The target was a lipocalin-like domain-containing protein from Marinilabiliaceae, possibly one domain of a longer chain, and the binder was an 84-residue helical minibinder. The structures and the binding outcomes below were all computed, and none were measured.

Target sequence: MENVNGFWRFNEEFDYGRKVGEVRLFQDGEDISGILVFKEWDENEEFIMVRCHLEGSLKGNKLEFKDLKTKLLLGKEGDEYLPESREGVINELGQIVGSTIDAEGVSGIFVMERYK

Starting design: QQEFDYDELERYLEGEDLDESDREFFKEMFEAAFDYLAEYGGDDPDEFLEEFRDFFLFIVDEIEDEEIKDLLYELFLIIALLLR

Modelled complex:
């Protein structure tokens, strides 16, 4: 069974912006949980900071997870972040690479990498 | 643009259901993390983060309360993100 437990650097690109973040994943068999914290920029140079809890599963080399209990850590009043889901695969370099999915379909591409 | 600082940390902790001793613990941990950063924050952020992570994991291994552990992980990830 693949092991995704631990700390990961997170990067995501989408049409109108990008995210840079840090992740801690916890693994109990095929059950995945975790915490993601990120900064998200849009086209205006300003950013928000968000904390998400994560819940998902790992089957083979395929990881699926979704945002839960989102909290705005930094932003203007009225800013909000809508939960998204992600699915990816563990590649030969040990990175997790995949797609971010919203109500309109694939919204972006993400990569997670271990520090070492 | 405003950065996540001590005022934001205090606001974040006020939103958590913590008693007084737990609040003081998190404030002390945050101060210790920044003291550690000030002493070992050099030209190599990745090396610093690796050492900070090891220190953090040593501390979290002593905590039995899962809610407190989760909050510690959240604080570590915030600090790690602020250093990128």
């Amino acid at each position: 069974m693949e092991n995704v437990n631990g700390f990961w650097r997170f990067n995501e690109e989408f049409d109108y912006g990008r995210k840079v973040g840090e992740v801690r994943l916890f693994q109990d068999g095929e059950d995945i949980s975790g915490i993601l914290v990120f900064k998200e920029w849009d086209e205006n140079e300003e950013f928000i900071m968000v904390r998400c809890h994560l819940e998902g599963s790992l089957k083979g080399n395929k990881l699926e997870f979704k945002d839960l209990k989102t909290k705005l850590l930094l932003g203007k009043e009225g800013d909000e972040y809508l939960p998204e889901s992600r699915e990816g695969v563990i590649n030969e370099l040990g990175q997790i690479v995949g797609s971010t999915i919203d109500a309109e379909g694939v919204s972006g591409i993400f990569v997670m990498e271990r520090y070492k | 643009q405003q950065e996540f600082d001590y005022d934001e940390l205090e606001r974040y902790l006020e939103g958590e259901d913590l008693d007084e001793s737990d609040r003081e613990f998190f404030k002390e941990m945050f101060e210790a993390a920044f003291d550690y950063l000030a002493e070992y924050g050099g030209d190599d952020p990745d090396e610093f983060l690796e050492e900070f992570r090891d220190f953090f994991l040593f501390i979290v291994d002593e905590i039995e309360d899962e809610e407190i552990k989760d909050l510690l992980y959240e604080l570590f990830l915030i600090i790690a993100l602020l250093l990128r």

The starting design sat across a face of the target built mostly from strands. Helix 4 of the binder made the broadest contact. Its Tyr73, Phe76 and Leu77 lay against target Phe7, and Leu77 also reached Val23, Ile35 and Val37. Ile78 covered target Val37 and Leu73, while Leu81 covered Val20, Val37, Phe38 and Lys39. Binder Glu74 made a salt bridge with target Arg51 and a hydrogen bond to His53. At the chain end, binder Arg84 made a salt bridge with target Glu22, hydrogen bonds to Asn11 and the backbone of Gly21, and contacts with Val20 and the like-charged Arg9. Helix 3 added Arg53, Phe56 and Leu57 against target Phe7, and Asp46 in a salt bridge with Arg9. Helix 1 and the N-terminal loop covered the target's Lys71 to Leu74 stretch, Met49 and Phe47, and Glu3 paired with Lys39. This design served as the parent sequence for trial 1.

Trial 1 made the edit Glu8Leu/Leu82Gln/Leu83Met. In the parent sequence, Glu8 in helix 1 lay against target Leu74, while Leu82 and Leu83, near the end of helix 4, had no steady contact. The edited design ranked lower, and the parent sequence was kept. Leu8 now met target Met49 instead of Leu74, Gln82 only brushed Lys39 and Met49, and Met83 still touched nothing steadily. Binder Gln1 and Glu3 also lost their contacts with target Phe47 and Lys39. The contacts did not show which edit was responsible.

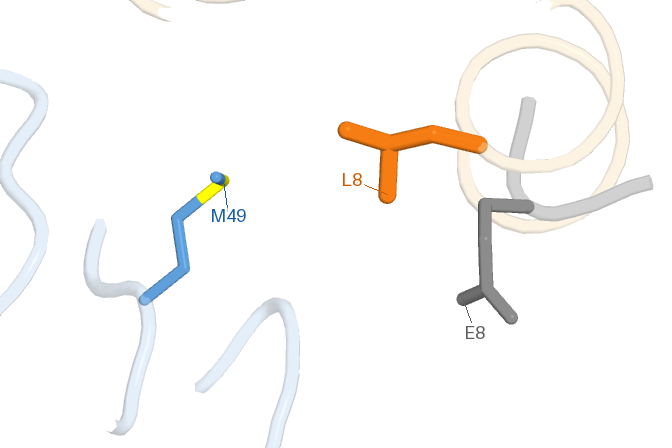
Glu8Leu beside target Met49, with the old binder laid onto the new pose; the old side chain is gray, the new one orange and the target blue. Each close-up shows one of several predicted models, with close polar atoms joined by dashes; the discussion ignores those that don't recur across predictions.

Trial 2 made the edit Phe4Leu/Leu81Val/Arg84Gln. Phe4, in the N-terminal loop, had covered target Met49 and Leu73; Leu81 and Arg84 held the contacts described above. Predicted affinity fell sharply, so the parent sequence stayed. Leu4 had no steady contact. Val81 still covered Val37 and Lys39 and reached Gly21, Glu22 and Met49. Gln84 kept only a hydrogen bond to Glu22. Glutamine carries no charge, so losing the salt bridge probably contributed, though three edits had changed together.

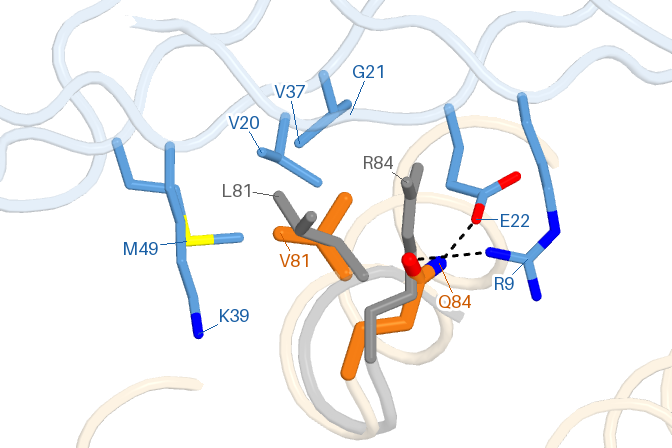
Leu81Val and Arg84Gln near target Arg9, Val20, Gly21, Glu22, Val37, Lys39 and Met49.

Trial 3 made the edit Phe4Trp/Leu81Ala/Arg84Glu, at the same three binder positions and with the same old contacts at stake. The design was predicted to bind far more weakly, and nothing was carried forward. Trp4 made a hydrogen bond to the backbone of target Leu73 but lost the old packing. Ala81 only grazed target Glu22, Val37, Lys39 and Met49. Glu84 formed a salt bridge with target Arg9, yet it now sat close to the like-charged Glu22. That charge reversal was a likely part of the cost.

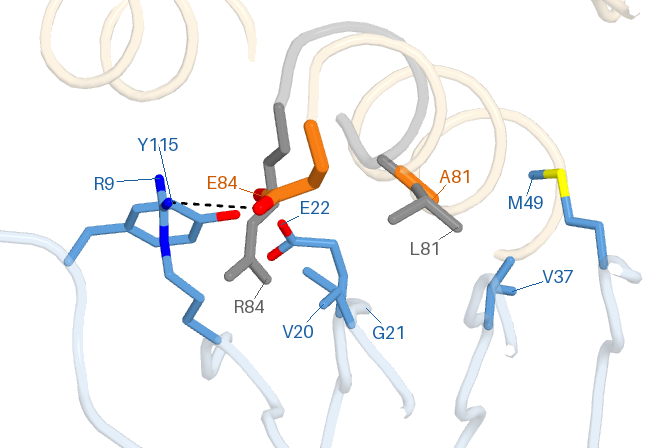
Arg84Glu and Leu81Ala near target Arg9, Val20, Gly21, Glu22, Val37, Met49 and Tyr115.

Trial 4 made the edit Leu81Val/Leu82Gln. Leu81 covered target Val20, Val37, Phe38 and Lys39, and Leu82 had no steady contact. The design ranked level with the parent sequence, which was retained. Val81 kept Val37, Phe38 and Lys39, added Gly21 and Glu22, and made a hydrogen bond to Lys39 through its own backbone. Gln82 settled against target Met49. The binder's Gln1 and Glu3 contacts disappeared without a net change in rank. Valine is smaller than leucine but still greasy, which may be why the patch tolerated it.

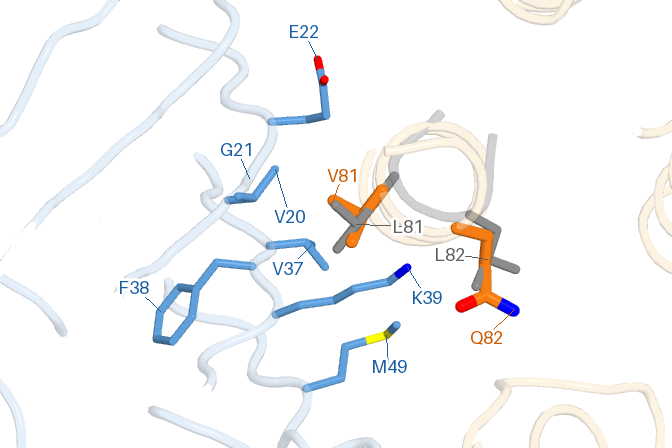
Leu81Val and Leu82Gln near target Val20, Gly21, Glu22, Val37, Phe38, Lys39 and Met49.

Trial 5 made the edit Gln1Lys/Tyr12Lys/Arg53His. Gln1 had touched target Phe47 and bonded to its backbone, Tyr12 in helix 1 had covered Lys71 and Leu73, and Arg53 in helix 3 had lain on Phe7, near the like-charged Lys116. The modelled interaction became much weaker, and the parent sequence stood. Lys1 lost its contact and Lys12 merely grazed Leu73, while His53 touched both Phe7 and Tyr115. Binder Glu16 also lost its salt bridge with target Lys71. Placing a positive lysine near Lys71 was probably unfavorable, although the edits cannot be separated.

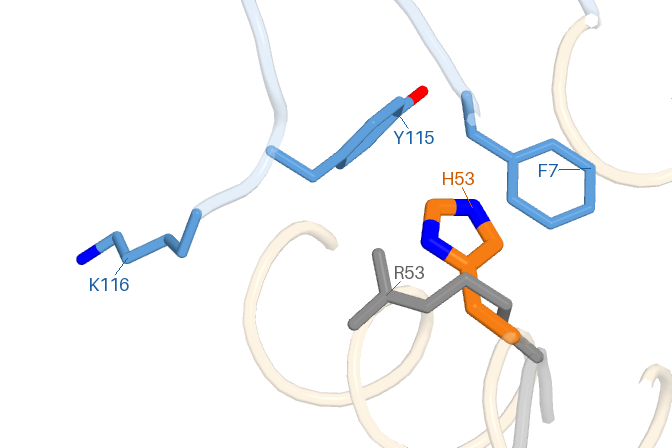
Arg53His near target Phe7, Tyr115 and Lys116.

Trial 6 made the edit Gln2Tyr/Glu16Gln/Leu81Phe. Gln2 had rested on target Leu74, Glu16 had held a salt bridge with Lys71, and Leu81 had covered its usual strand patch. The design ranked far worse, and the parent sequence was unchanged. The model did not settle on a trustworthy placement for this version, so its contacts could not be read and offered no explanation.

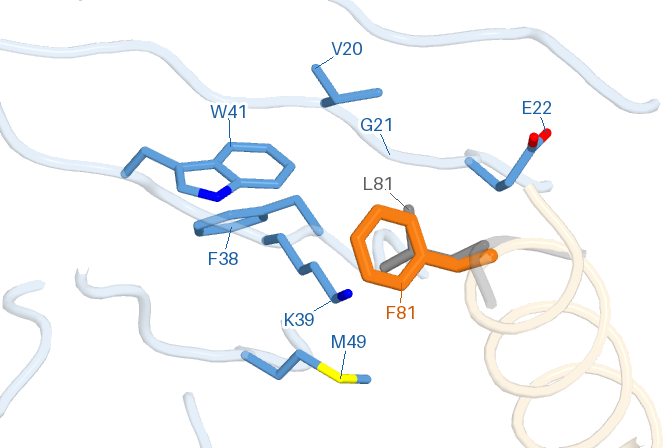
Leu81Phe near target Val20, Gly21, Glu22, Phe38, Lys39, Trp41 and Met49.

Trial 7 made the edit Gly15Ser/Leu82Gln. Neither Gly15, in the loop after helix 1, nor Leu82 had a steady target contact. Predicted affinity hardly moved, and the parent sequence was kept. Ser15 gained a hydrogen bond to target Lys71, and Gln82 skimmed Lys39 and Met49. Binder Ile78 and Leu81 also reached Met49. These additions did not translate into a better rank, and the contacts do not say why.

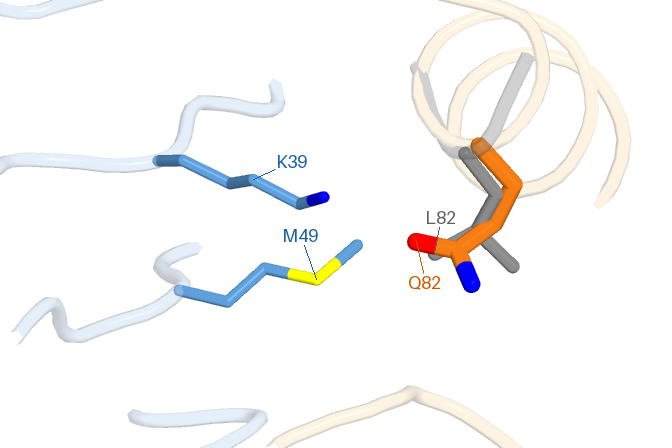
Leu82Gln near target Lys39 and Met49.

Trial 8 made the edit Asp46Glu/Glu74Arg. Asp46 had paired with target Arg9, and Glu74 had paired with Arg51, bonded to His53 and touched Ile35. The design was predicted to bind more weakly, so the parent sequence remained. The binder now sat differently on the target. Glu46 paired with Arg51, bonded to His53 and touched Lys71, while Arg74 had no steady contact. Arginine at 74 would have brought positive charge toward Arg51, which may have helped displace the old pose.

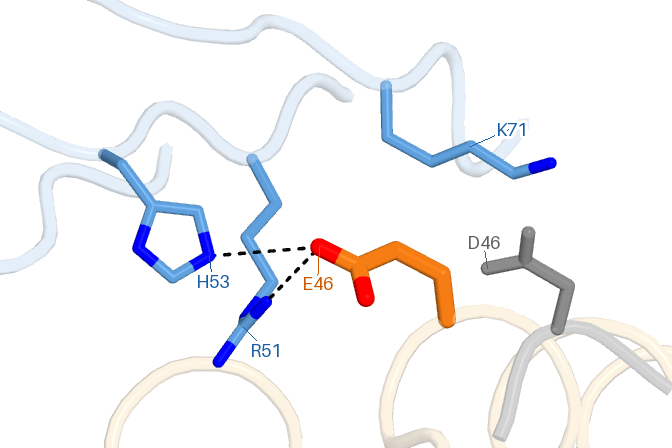
Asp46Glu near target Arg51, His53 and Lys71, with the old binder laid onto the new pose.

Trial 9 made the edit Phe56Tyr/Leu57Phe/Arg84Lys. Phe56 and Leu57 in helix 3 both lay on target Phe7, and Arg84 held its cluster around Glu22. The design ranked much lower, and no edit was adopted. Tyr56 lost its contact, while Phe57 kept Phe7. Lys84 retained the salt bridge with Glu22 and the bond to the backbone of Gly21, but lost Asn11 and the packing on Arg9 and Val20. A positive charge alone therefore seemed not to replace everything arginine did.

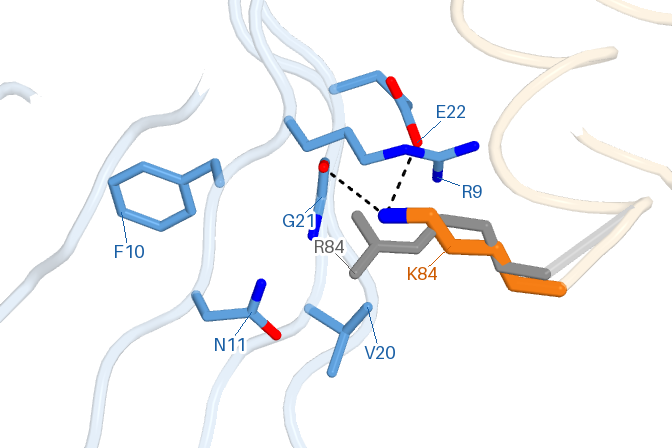
Arg84Lys near target Arg9, Phe10, Asn11, Val20, Gly21 and Glu22.

Trial 10 made the edit Phe76Ile/Arg84Trp. Phe76 in helix 4 lay against target Phe7, and Arg84 made the same contacts as before. The modelled interaction got weaker, leaving the parent sequence in place. Ile76 still touched Phe7, but Trp84 touched only Val20. Tryptophan has no charge to pair with Glu22, a plausible reason for the drop. The binder's Gln1 and Glu3 contacts were lost as well.

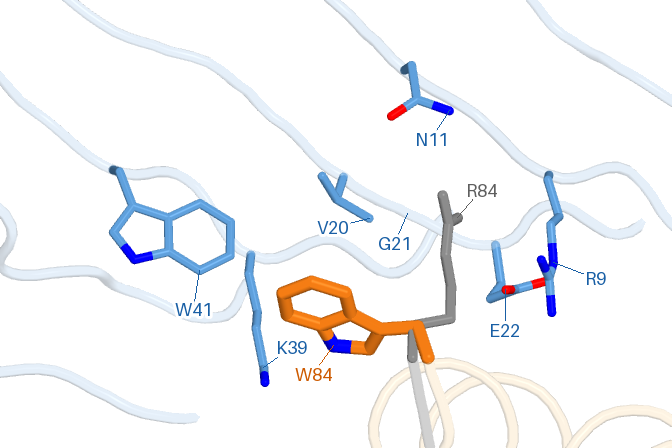
Arg84Trp near target Arg9, Asn11, Val20, Gly21, Glu22, Lys39 and Trp41.

Trial 11 made the edit Gln1Gly/Leu81Met. Gln1 touched target Phe47, and Leu81 covered Val20, Val37, Phe38 and Lys39. The design ranked worse, and the parent sequence was not replaced. Gly1 made no steady contact. Met81 kept most of the patch and gained Met49, but gave up Val20. Elsewhere, binder Asp46 lost its salt bridge with target Arg9. Losing that pairing of opposite charges may have mattered, but neither edit could be singled out.

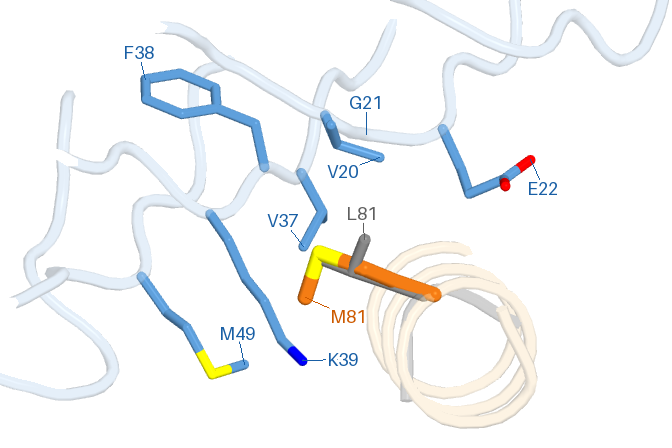
Leu81Met near target Val20, Gly21, Glu22, Val37, Phe38, Lys39 and Met49.

Trial 12 made the edit Glu74Asp/Leu81Ser. Glu74 had served target Arg51, His53 and Ile35, and Leu81 its greasy patch. Predicted affinity dropped by a wide margin, so the parent sequence carried on. Asp74 kept the salt bridge with Arg51 but lost Ile35 and His53. Ser81 bonded to the backbone of Val37, and its own backbone bonded to Lys39, but the packing was gone. Small, polar serine was probably a poor stand-in for leucine there, though the share owed to Asp74 is unknown.

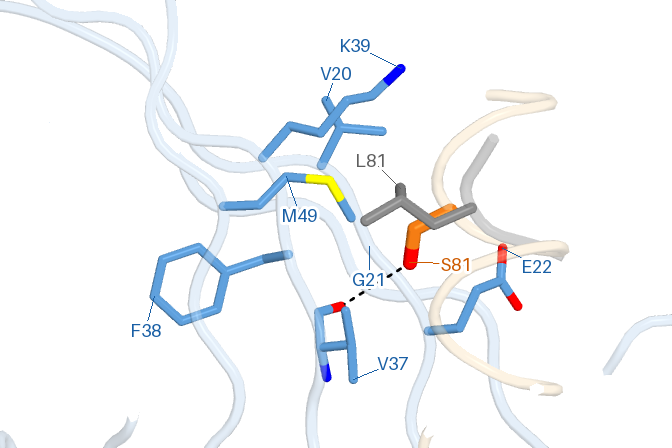
Leu81Ser near target Val20, Gly21, Glu22, Val37, Phe38, Lys39 and Met49.

Trial 13 made the edit Gln2Asp/Tyr73His. Gln2 had rested on target Leu74, and Tyr73 in helix 4 on Phe7, Arg24 and Phe26. The design ranked about equal, and the parent sequence was retained. Asp2 made only passing contact with Phe47 and Leu74. His73 kept all three of tyrosine's partners, perhaps because it too is aromatic.

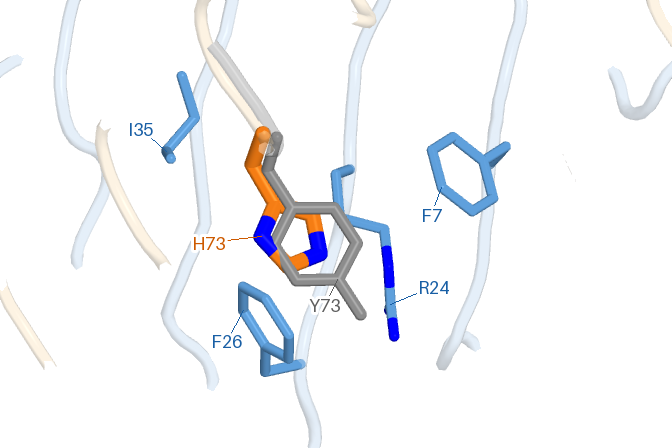
Tyr73His near target Phe7, Arg24, Phe26 and Ile35.

Trial 14 made the edit Tyr12Phe/Glu47Leu/Asp70Thr. Tyr12 had covered target Lys71 and Leu73, Glu47 in helix 3 had no steady contact, and Asp70 in helix 4 had just grazed Ile35. The design was predicted to bind more tightly, and all three edits entered the parent sequence. Phe12 kept both neighbors, and its backbone bonded to Lys71. Leu47 still touched nothing steadily, while Thr70 lightly met Ile35 and His53. Binder Ile78 and Leu81 now reached Met49. Phenylalanine's lower polarity may have suited Leu73, but the gain belonged to the trio.

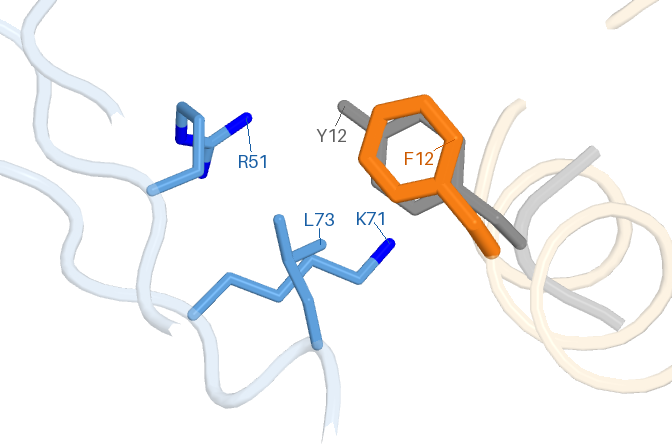
Tyr12Phe near target Arg51, Lys71 and Leu73.

Trial 15 made the edit Glu8Arg/Ile78Gln. Glu8 lay against target Leu74, and Ile78 in helix 4 now covered Val37, Met49 and Leu73. The design ranked far lower, and the parent sequence from trial 14 stayed. Arg8 only skimmed Leu73 and Leu74, and Gln78 lost Met49. Binder Phe4 lost Met49 and Leu73, and the backbone bond from Phe12 to Lys71 vanished. Polar glutamine was probably a poor match for those greasy neighbors, though Arg8 had changed too.

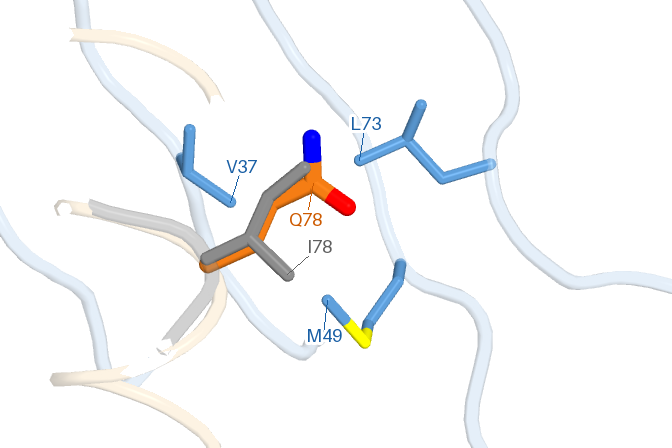
Ile78Gln near target Val37, Met49 and Leu73.

Trial 16 made the edit Glu8Leu/Leu81Val. Glu8 rested on target Leu74, and Leu81 covered Val20, Val37, Phe38, Lys39 and Met49. The modelled interaction got stronger, and both edits joined the parent sequence. Leu8 covered Leu73 and Leu74. Val81 gave up Val20 and Met49, gained Gly21 and Glu22, and bonded to Lys39 through its backbone. Binder Arg11 also touched Leu73, and the backbone of Glu14 bonded to Lys71, though Phe4 lost its contacts and Phe12 kept only its backbone bond. Greasy Leu8 against two target leucines was a likely help, with the two edits' shares unresolved.

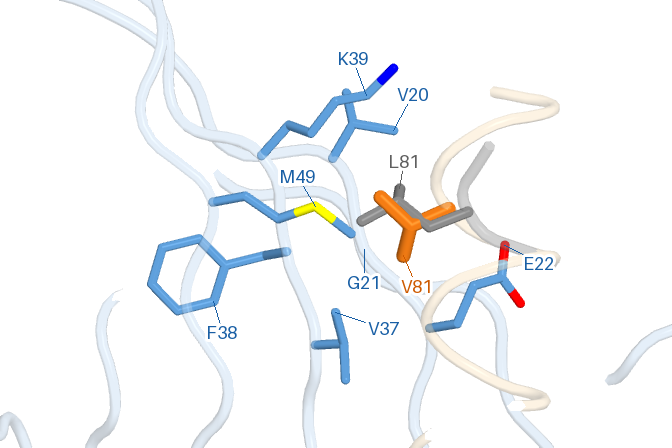
Leu81Val near target Val20, Gly21, Glu22, Val37, Phe38, Lys39 and Met49.

Trial 17 made the edit Leu8Asn/Phe12His/Phe76Tyr. Leu8 covered target Leu73 and Leu74, the backbone of Phe12 bonded to Lys71, and Phe76 lay on Phe7. The rank was essentially unchanged, so the parent sequence from trial 16 was kept. Asn8 only brushed the two leucines. His12 kept the backbone bond, added a side-chain bond to Lys71 and touched Leu73, and Tyr76 stayed on Phe7. Binder Gln1 and Glu3 regained their contacts, while Arg11, Glu14 and Glu16 lost some of theirs. Gains and losses may have offset one another.

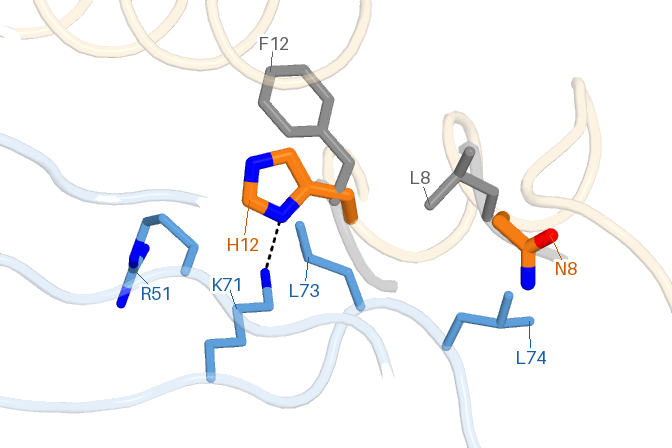
Phe12His and Leu8Asn near target Arg51, Lys71, Leu73 and Leu74.

The best-ranked design overall was the one from trial 16, which carried Glu8Leu, Tyr12Phe, Glu47Leu, Asp70Thr and Leu81Val relative to the start.

Final design: QQEFDYDLLERFLEGEDLDESDREFFKEMFEAAFDYLAEYGGDDPDLFLEEFRDFFLFIVDEIEDEEIKTLLYELFLIIAVLLR

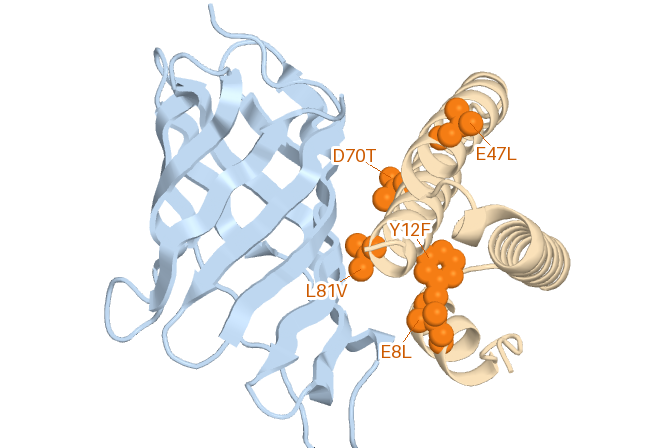
The whole final complex, with the target pale blue, the binder pale orange and the side chains that differ from the start shown as orange spheres.

The predictions favored a binder whose helix 4 laid a greasy, partly aromatic surface on the target's strands, framed by well-placed charges. Around target Phe7, position 73 accepted tyrosine or histidine, and position 76 accepted phenylalanine or tyrosine. Position 78 favored a greasy side chain over glutamine near Val37 and Leu73. At position 81, leucine and valine were the best supported. Valine's results ranged from much worse to better depending on its companions, while alanine, serine, methionine and phenylalanine all appeared in designs that ranked lower.

Arginine was the safest choice at 84, beside target Glu22, Asn11 and Gly21. Glutamine, glutamate, lysine and tryptophan there all came with lower ranks, though never as lone edits. Glutamate at 74 suited target Arg51 and His53, and both arginine and the shorter aspartate coincided with losses. Aspartate at 46 offered a matching charge for target Arg9.

Along target Lys71 to Leu74, position 12 favored an aromatic residue and position 8 could use leucine, though leucine at 8 also appeared in a lower-ranked combination. The predictions advised against added positive charge here, since lysine at 12 and arginine at 8 both accompanied large drops. The N-terminal contacts of Gln1, Glu3 and Phe4 looked less essential, as the best-ranked design lacked them. Because edits were always made in groups, these preferences are best treated as hypotheses to test one position at a time.